The starting design was a 68-residue minibinder whose two helices lay against a Crinkler effector protein N-terminal domain-containing protein from Rhizophagus.

Target sequence: MRSVNINCLVLGMPFRNIISIKIKENETIGELKRRIKAEKDYFETAGASDLRLWRTNTRIGSSNAIPSFDLSDSNEILSYFQIKDIWKEDPPKSNLHIVVKIEERNVGELKRQVSHEKLGQN

Starting binder: MSLAARTLEAHEKSEQYLNRFLEARRARAAAGREATPEDEDLDAYYFGRHEQYFQLHISLLKEWRRQQ

On the binder's first helix, Ala4, Thr7, Leu8 and His11 met the target helix running from Asn106 to Glu117, as did Leu61, Trp64 and Arg65 on the second. Binder Phe54 rested against target Met13 and Tyr42, binder Lys62 paired with target Glu44, and binder Phe21 and Phe47 touched Ile66 in a target loop. All structures and outcomes described here are computational predictions, and none has been checked in the laboratory.

## Candidate 1: D43E

D43E was predicted to leave binding essentially unchanged. It lengthened an acidic side chain on the second helix, but neither version held a lasting contact with the target. Binder Arg65 picked up a contact with target Thr45, without evident benefit, and the starting design was retained.

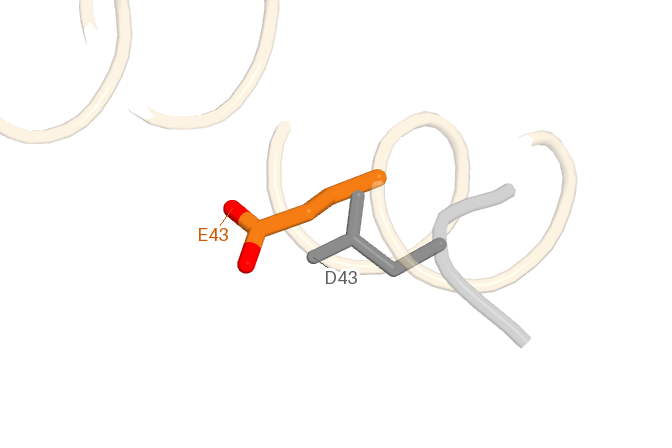
D43E, with the old side chain in gray and the new in orange; target residues, blue in close-ups, are too distant to appear here. Dashes in these pictures mark polar contacts in a single prediction; the text follows the consensus of the predictions, so the two can differ.

## Candidate 2: R26M

Predicted binding hardly moved with R26M, and it was not kept. Neither arginine nor methionine engaged the target from this first-helix position, which probably explains why removing the charge mattered so little.

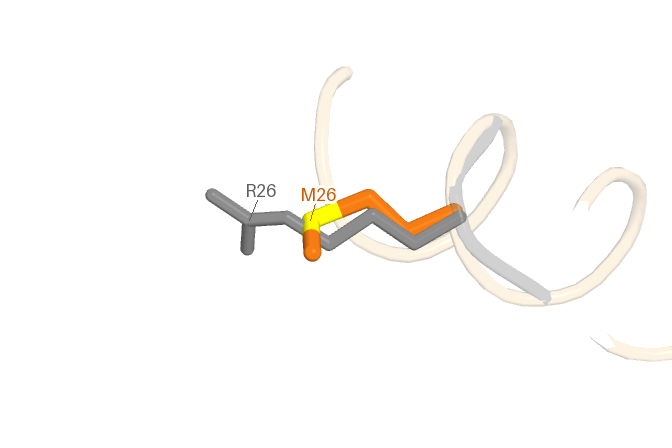
R26M, with the old binder superimposed on the new pose and no target residue near enough to draw.

## Candidate 3: F21L/R65Y

The pair F21L/R65Y made no appreciable difference to predicted binding and was set aside. On the first helix, leucine preserved the hydrophobic contact that phenylalanine had made with target Ile66. On the second, tyrosine gave up arginine's hydrogen bond to target Asn106 and found no stable partner, suggesting that this bond was dispensable.

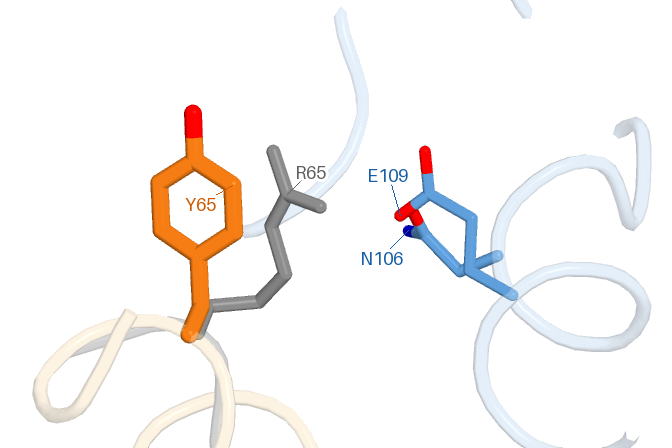
R65Y beside target Asn106 and Glu109.

## Candidate 4: E51Q

E51Q was predicted to strengthen binding greatly. Glu51, on the binder's second helix, had only grazed target Arg16, whereas glutamine settled against target Gly12. Binder Arg65 also gained contact with target Thr45.

Glutamine is about the size of glutamate but uncharged. Because glycine leaves its backbone exposed, a plausible explanation is that a neutral amide could approach this loop without the cost of stripping water from a charge. This candidate became the best design so far.

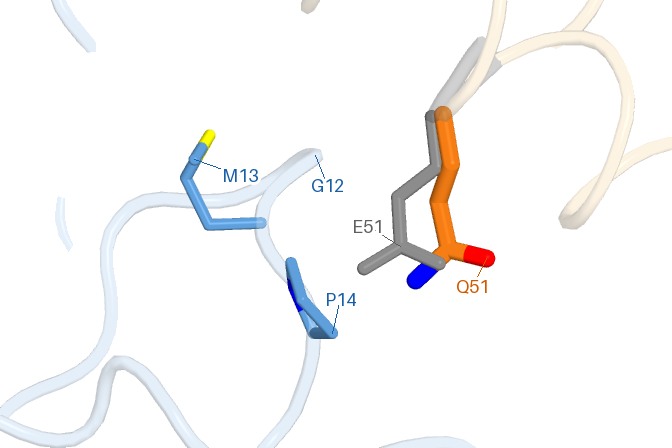
E51Q near target Gly12, Met13 and Pro14, with the old binder overlaid on the new pose.

## Candidate 5: Q55V

Adding Q55V to the E51Q design left predicted binding about level, so it was not adopted. Binder Gln55 had hydrogen-bonded to the backbone of target Gly12 and leaned on Met13, while the shorter valine scarcely reached either. The contacts do not explain why that loss was tolerated.

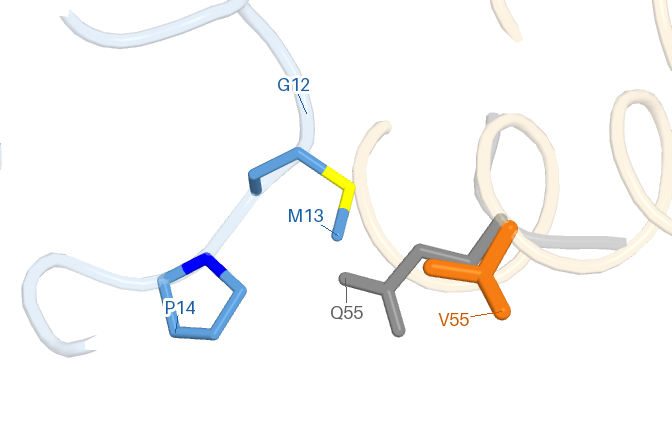
Q55V alongside target Gly12, Met13 and Pro14.

## Candidate 6: E15L

E15L was predicted to weaken binding severely and was rejected. Glu15, on the binder's first helix, had formed a salt bridge with target Lys101, which leucine cannot do. Losing that charge pair is a likely cause, although the candidate could not be placed reliably on the target, so its contacts are unknown.

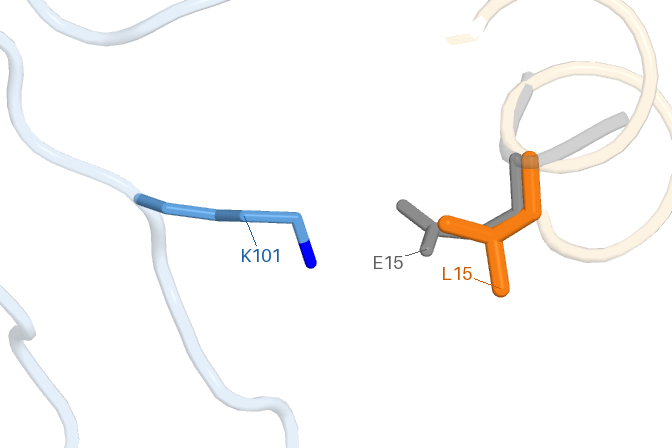
E15L near target Lys101, with the variant superimposed on the earlier design's pose.

## Candidate 7: D43E/I58D

Together, D43E/I58D sharply weakened predicted binding, and the pair was dropped. Binder Ile58, on the second helix, had rested against target Tyr42; aspartate instead hydrogen-bonded to target Thr45. Position 43 lost only a marginal contact with target Ile66. Since D43E alone had been neutral in the starting design, suspicion falls on the exchange of a hydrophobic side chain for a charge beside an aromatic ring.

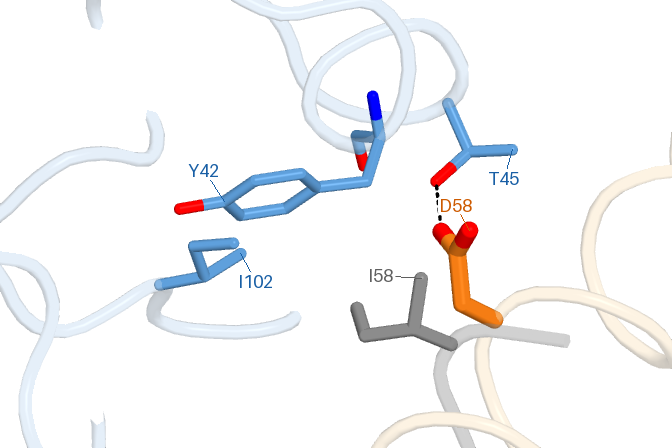
I58D among target Tyr42, Thr45 and Ile102.

## Candidate 8: A4Y

Modelled binding became much weaker with A4Y, so alanine stayed. Binder Ala4 had sat against target Gln113 at the beginning of the first helix. A tyrosine ring may be too bulky where these helices meet, but no dependable pose emerged to confirm it.

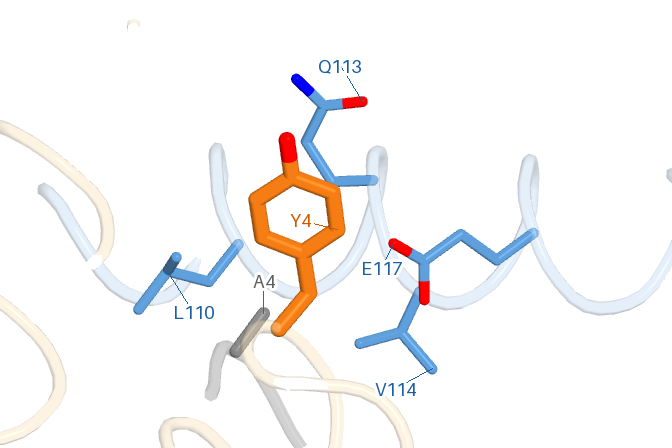
A4Y with target Leu110, Gln113, Val114 and Glu117.

## Candidate 9: L22A

L22A had little effect on predicted binding and was not carried forward. Binder Leu22 had touched target Phe69 and Leu71, and alanine kept neither contact. This hydrophobic contact from the first helix apparently contributed little on its own.

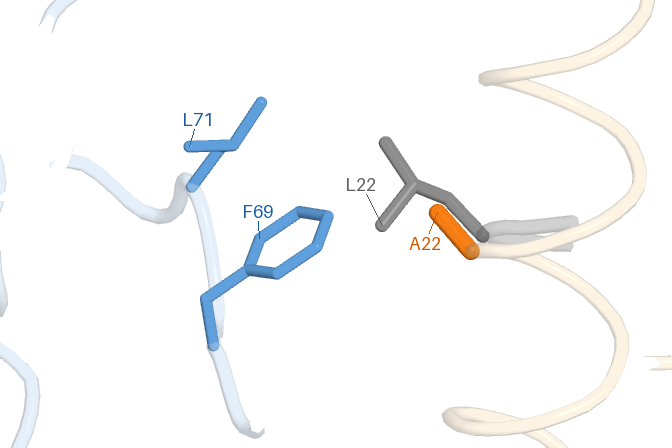
L22A opposite target Phe69 and Leu71.

## Candidate 10: Q16M/I58D

Q16M/I58D was predicted to weaken binding substantially and was discarded. Binder position 16 had no persistent target contact before or after, while Asp58 only brushed target Tyr42, where isoleucine had fitted closely. Binder His50, Phe54 and Leu61 lost contacts with target Gly12, Met13 and Asn106, respectively, although binder Phe47 gained target Ser68. I58D was never tried alone, but its presence in two poor candidates makes it the likely cause.

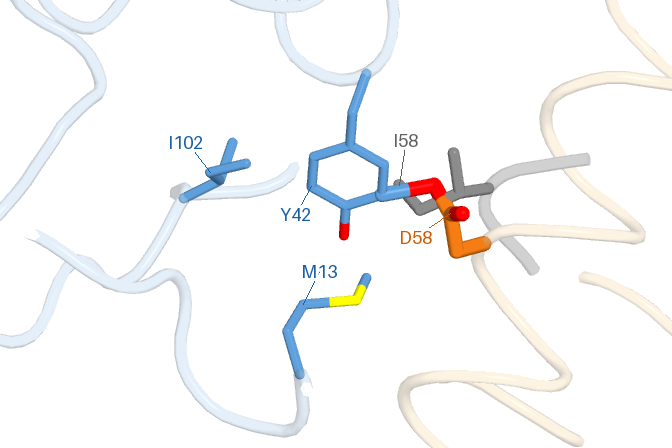
I58D with target Met13, Tyr42 and Ile102.

## Candidate 11: T7Y/K62Y

With T7Y/K62Y, predicted binding weakened, and neither substitution was kept. Binder Tyr7 retained threonine's contact with target Leu110 and added a hydrogen bond to Glu104. Binder Tyr62 replaced lysine's salt bridge, made with target Asp41 in the best design so far, with contacts to Asp41 and Tyr42 and a hydrogen bond to the latter's backbone.

Binder Arg65 gained a salt bridge to target Glu44, but binder Ser2, Ala4 and Leu61 lost their holds on target Glu117, Gln113 and Asn106. The rings may have won local contacts at the expense of the wider fit, though their effects cannot be separated.

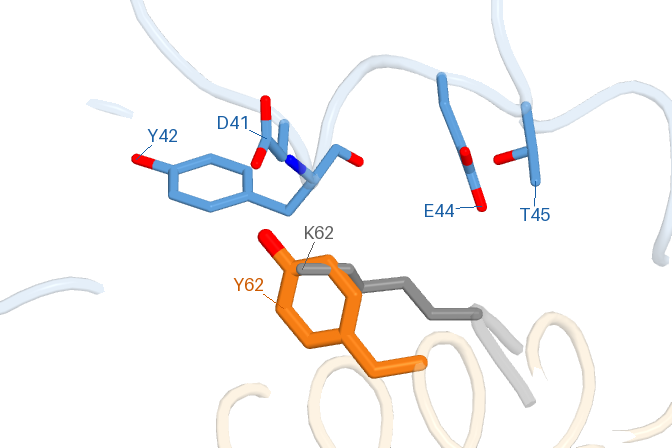
K62Y beside target Asp41, Tyr42, Glu44 and Thr45.

## Candidate 12: R25A/R28I

Binding was predicted to stay much the same with R25A/R28I, and both first-helix arginines remained. Binder Arg25 had skimmed the target loop from Ile66 to Phe69, which alanine no longer did, and position 28 had no regular partner in either form. Neither charge seemed essential.

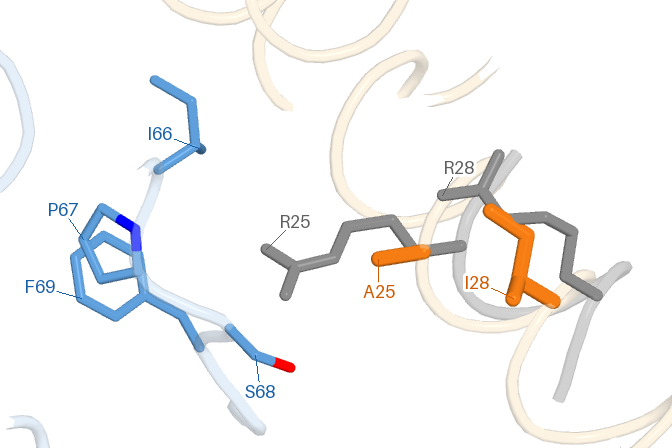
R25A/R28I near target Ile66, Pro67, Ser68 and Phe69.

## Candidate 13: R65T

R65T greatly weakened computed binding and was rejected. Binder Arg65 had touched target Thr45 and hydrogen-bonded to Asn106; threonine did neither. The binder shifted, bringing its Phe21, Leu22 and Ile58 against target Gly12, Leu11 and Thr45, while its His50 and Phe54 lost contacts with Gly12 and Met13. Tyrosine had been tolerated here, alongside F21L, without the hydrogen bond, so the trouble may lie in threonine's short, branched shape, which suits helices poorly.

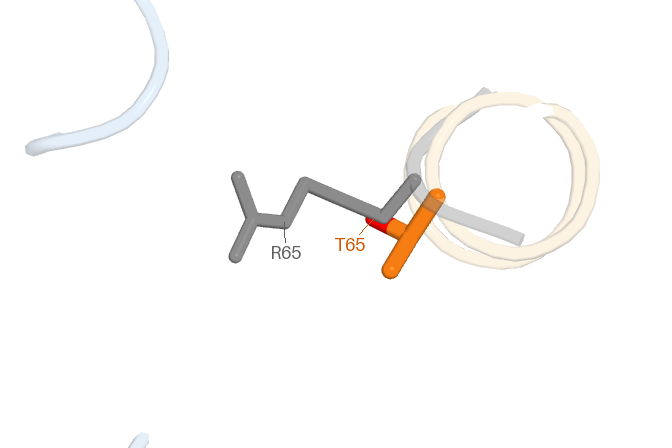
R65T, with the old binder overlaid on the new pose and no target residue within drawing range.

## Candidate 14: A4L

A4L was predicted to weaken binding, so it too was dropped. Leucine reached target Leu110 and Val114 as well as alanine's partner Gln113. However, binder Thr7 lost target Leu110, and binder Leu61 and Trp64 lost target Asn106. Taken with A4Y, this suggests that bulk at position 4 disturbs the seating of both helices.

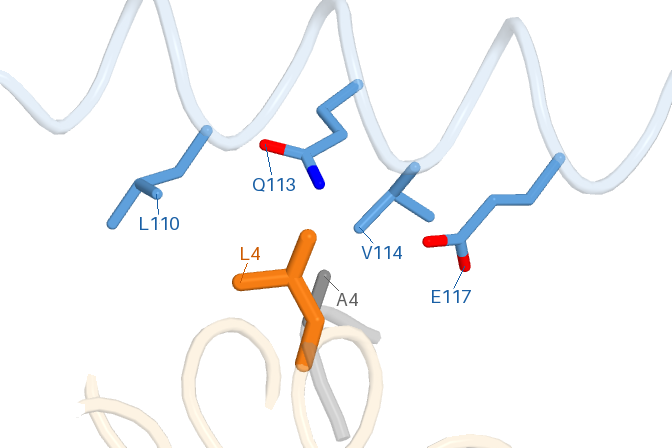
A4L against target Leu110, Gln113, Val114 and Glu117.

## Candidate 15: F21L/R65T

Combining F21L/R65T weakened predicted binding, leaving E51Q as the best design so far. Binder Leu21 held target Ile66 but lost phenylalanine's contact with Phe69. Binder Thr65 gave up target Thr45 and only grazed Asn106, and binder His50 lost a contact with target Gly12. The setback was milder than with R65T alone, for reasons the contacts leave unclear.

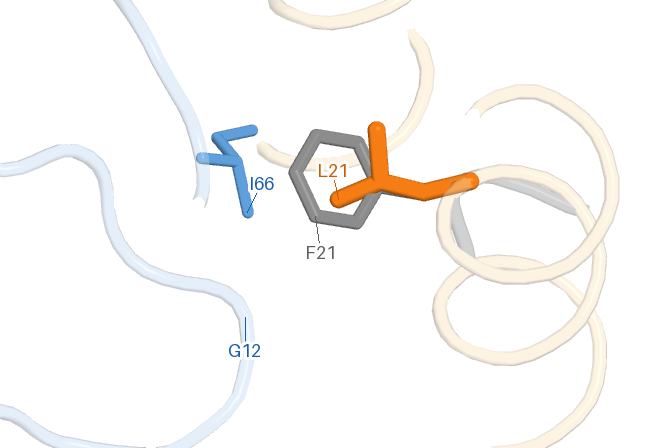
F21L near target Gly12 and Ile66, with the old binder superimposed on the new pose.

## Candidate 16: D41A/R65K

D41A/R65K was predicted to strengthen binding. Binder position 41, on the second helix, made no lasting target contact as aspartate or alanine. Lys65 stayed against target Thr45 without arginine's hydrogen bond to Asn106. Elsewhere, binder His11 and His57 gained contacts with target Glu104, and binder Trp64 with target Gln113, while binder Leu8 lost target Val114.

Alanine may have stabilized the helix, or the slimmer lysine may have let its neighbors settle, but neither was tested alone. Both joined E51Q in the best design so far.

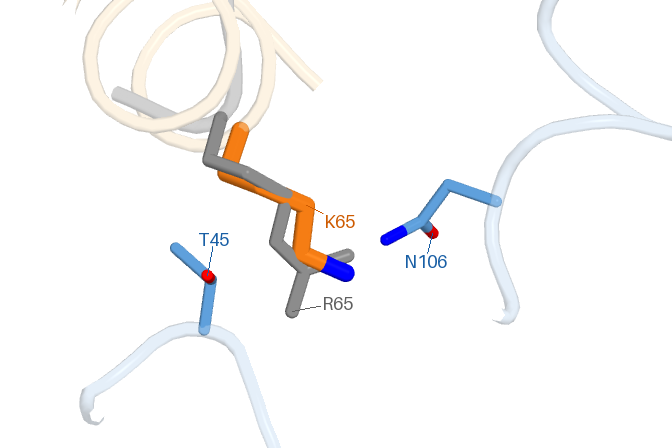
R65K next to target Thr45 and Asn106.

## Candidate 17: Q51Y

Predicted binding was far weaker after Q51Y, and glutamine was retained. Tyrosine lay against target Met13 instead of Gly12. Binder Phe47 gained contacts with both those residues, and binder Arg25 bonded to the backbone of target Ile66. Meanwhile, binder His11 lost target Glu104, and binder Phe21 and Leu22 lost target Phe69. The ring was probably too large for glutamine's place, so being uncharged was not enough.

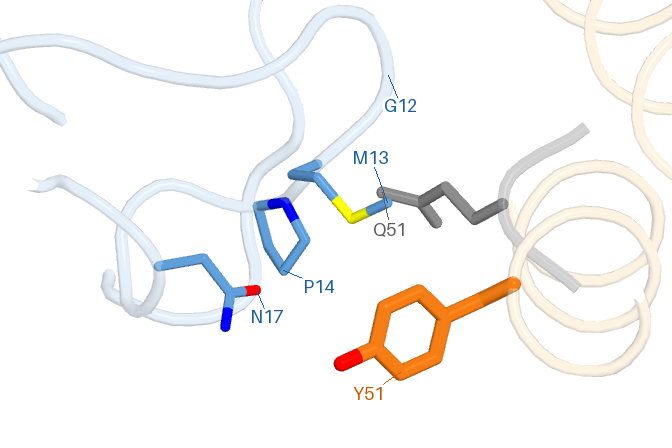
Q51Y with target Gly12, Met13, Pro14 and Asn17.

## Candidate 18: F21W

F21W neither strengthened nor weakened predicted binding appreciably and was not adopted. Tryptophan kept target Ile66 but lost Phe69, as did binder Leu22 and Phe47, and binder His50 lost its hydrogen bond to the backbone of target Gly12. As with L22A, contact with target Phe69 appeared expendable.

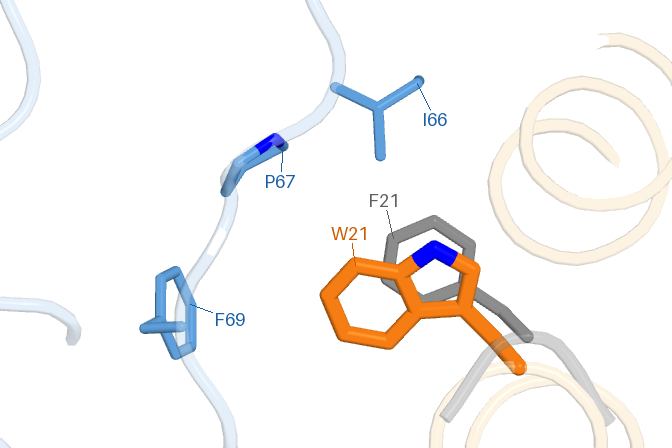
F21W beside target Ile66, Pro67 and Phe69.

## Candidate 19: K62R

The conservative substitution K62R left modelled binding about where it was, and lysine stayed. Binder Lys62 had formed a salt bridge with target Glu44, and arginine bridged to both Glu44 and target Asp41. The additional pairing may have offered little because water competes for surface charges.

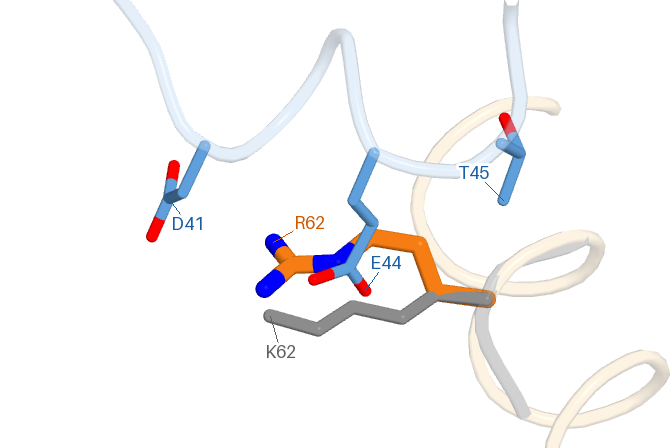
K62R facing target Asp41, Glu44 and Thr45.

## What the target wants from a binder

The best design overall carried D41A/E51Q/R65K and was predicted to bind far more strongly than the starting design, with a confidently modelled interface.

Final binder: MSLAARTLEAHEKSEQYLNRFLEARRARAAAGREATPEDEALDAYYFGRHQQYFQLHISLLKEWKRQQ

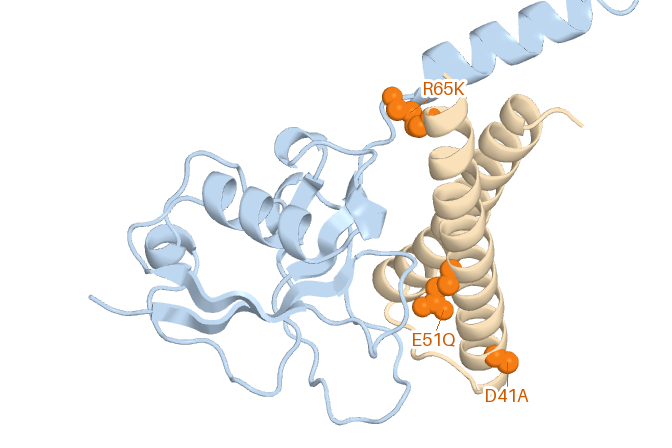
The final complex, with the target in pale blue, the binder in pale orange and the D41A/E51Q/R65K side chains as orange spheres.

The predictions most clearly favor a neutral, moderately sized side chain at binder position 51, where glutamine suited target Gly12 much better than glutamate or tyrosine. Binder His50, Phe54 and Gln55 covered the same loop. They also favor an acid at position 15 opposite target Lys101, a small residue at 4 against the target helix and, less directly, a hydrophobic residue at 58 against target Tyr42. At 65 they prefer a long side chain, with lysine doing best in combination with Ala41.

Binder Leu8, His11, His57, Leu61 and Trp64 lined the target from Glu104 to Gln113, and binder Phe47 met the Ile66 loop, though none was varied. Positions 21, 22, 25, 26, 28, 43 and 55 tolerated substitutions, and 62 accepted either lysine or arginine. The predictions argue against bulk at 4 or 51, leucine at 15, aspartate at 58, threonine at 65 and paired tyrosines at 7 and 62, even where such changes add local contacts.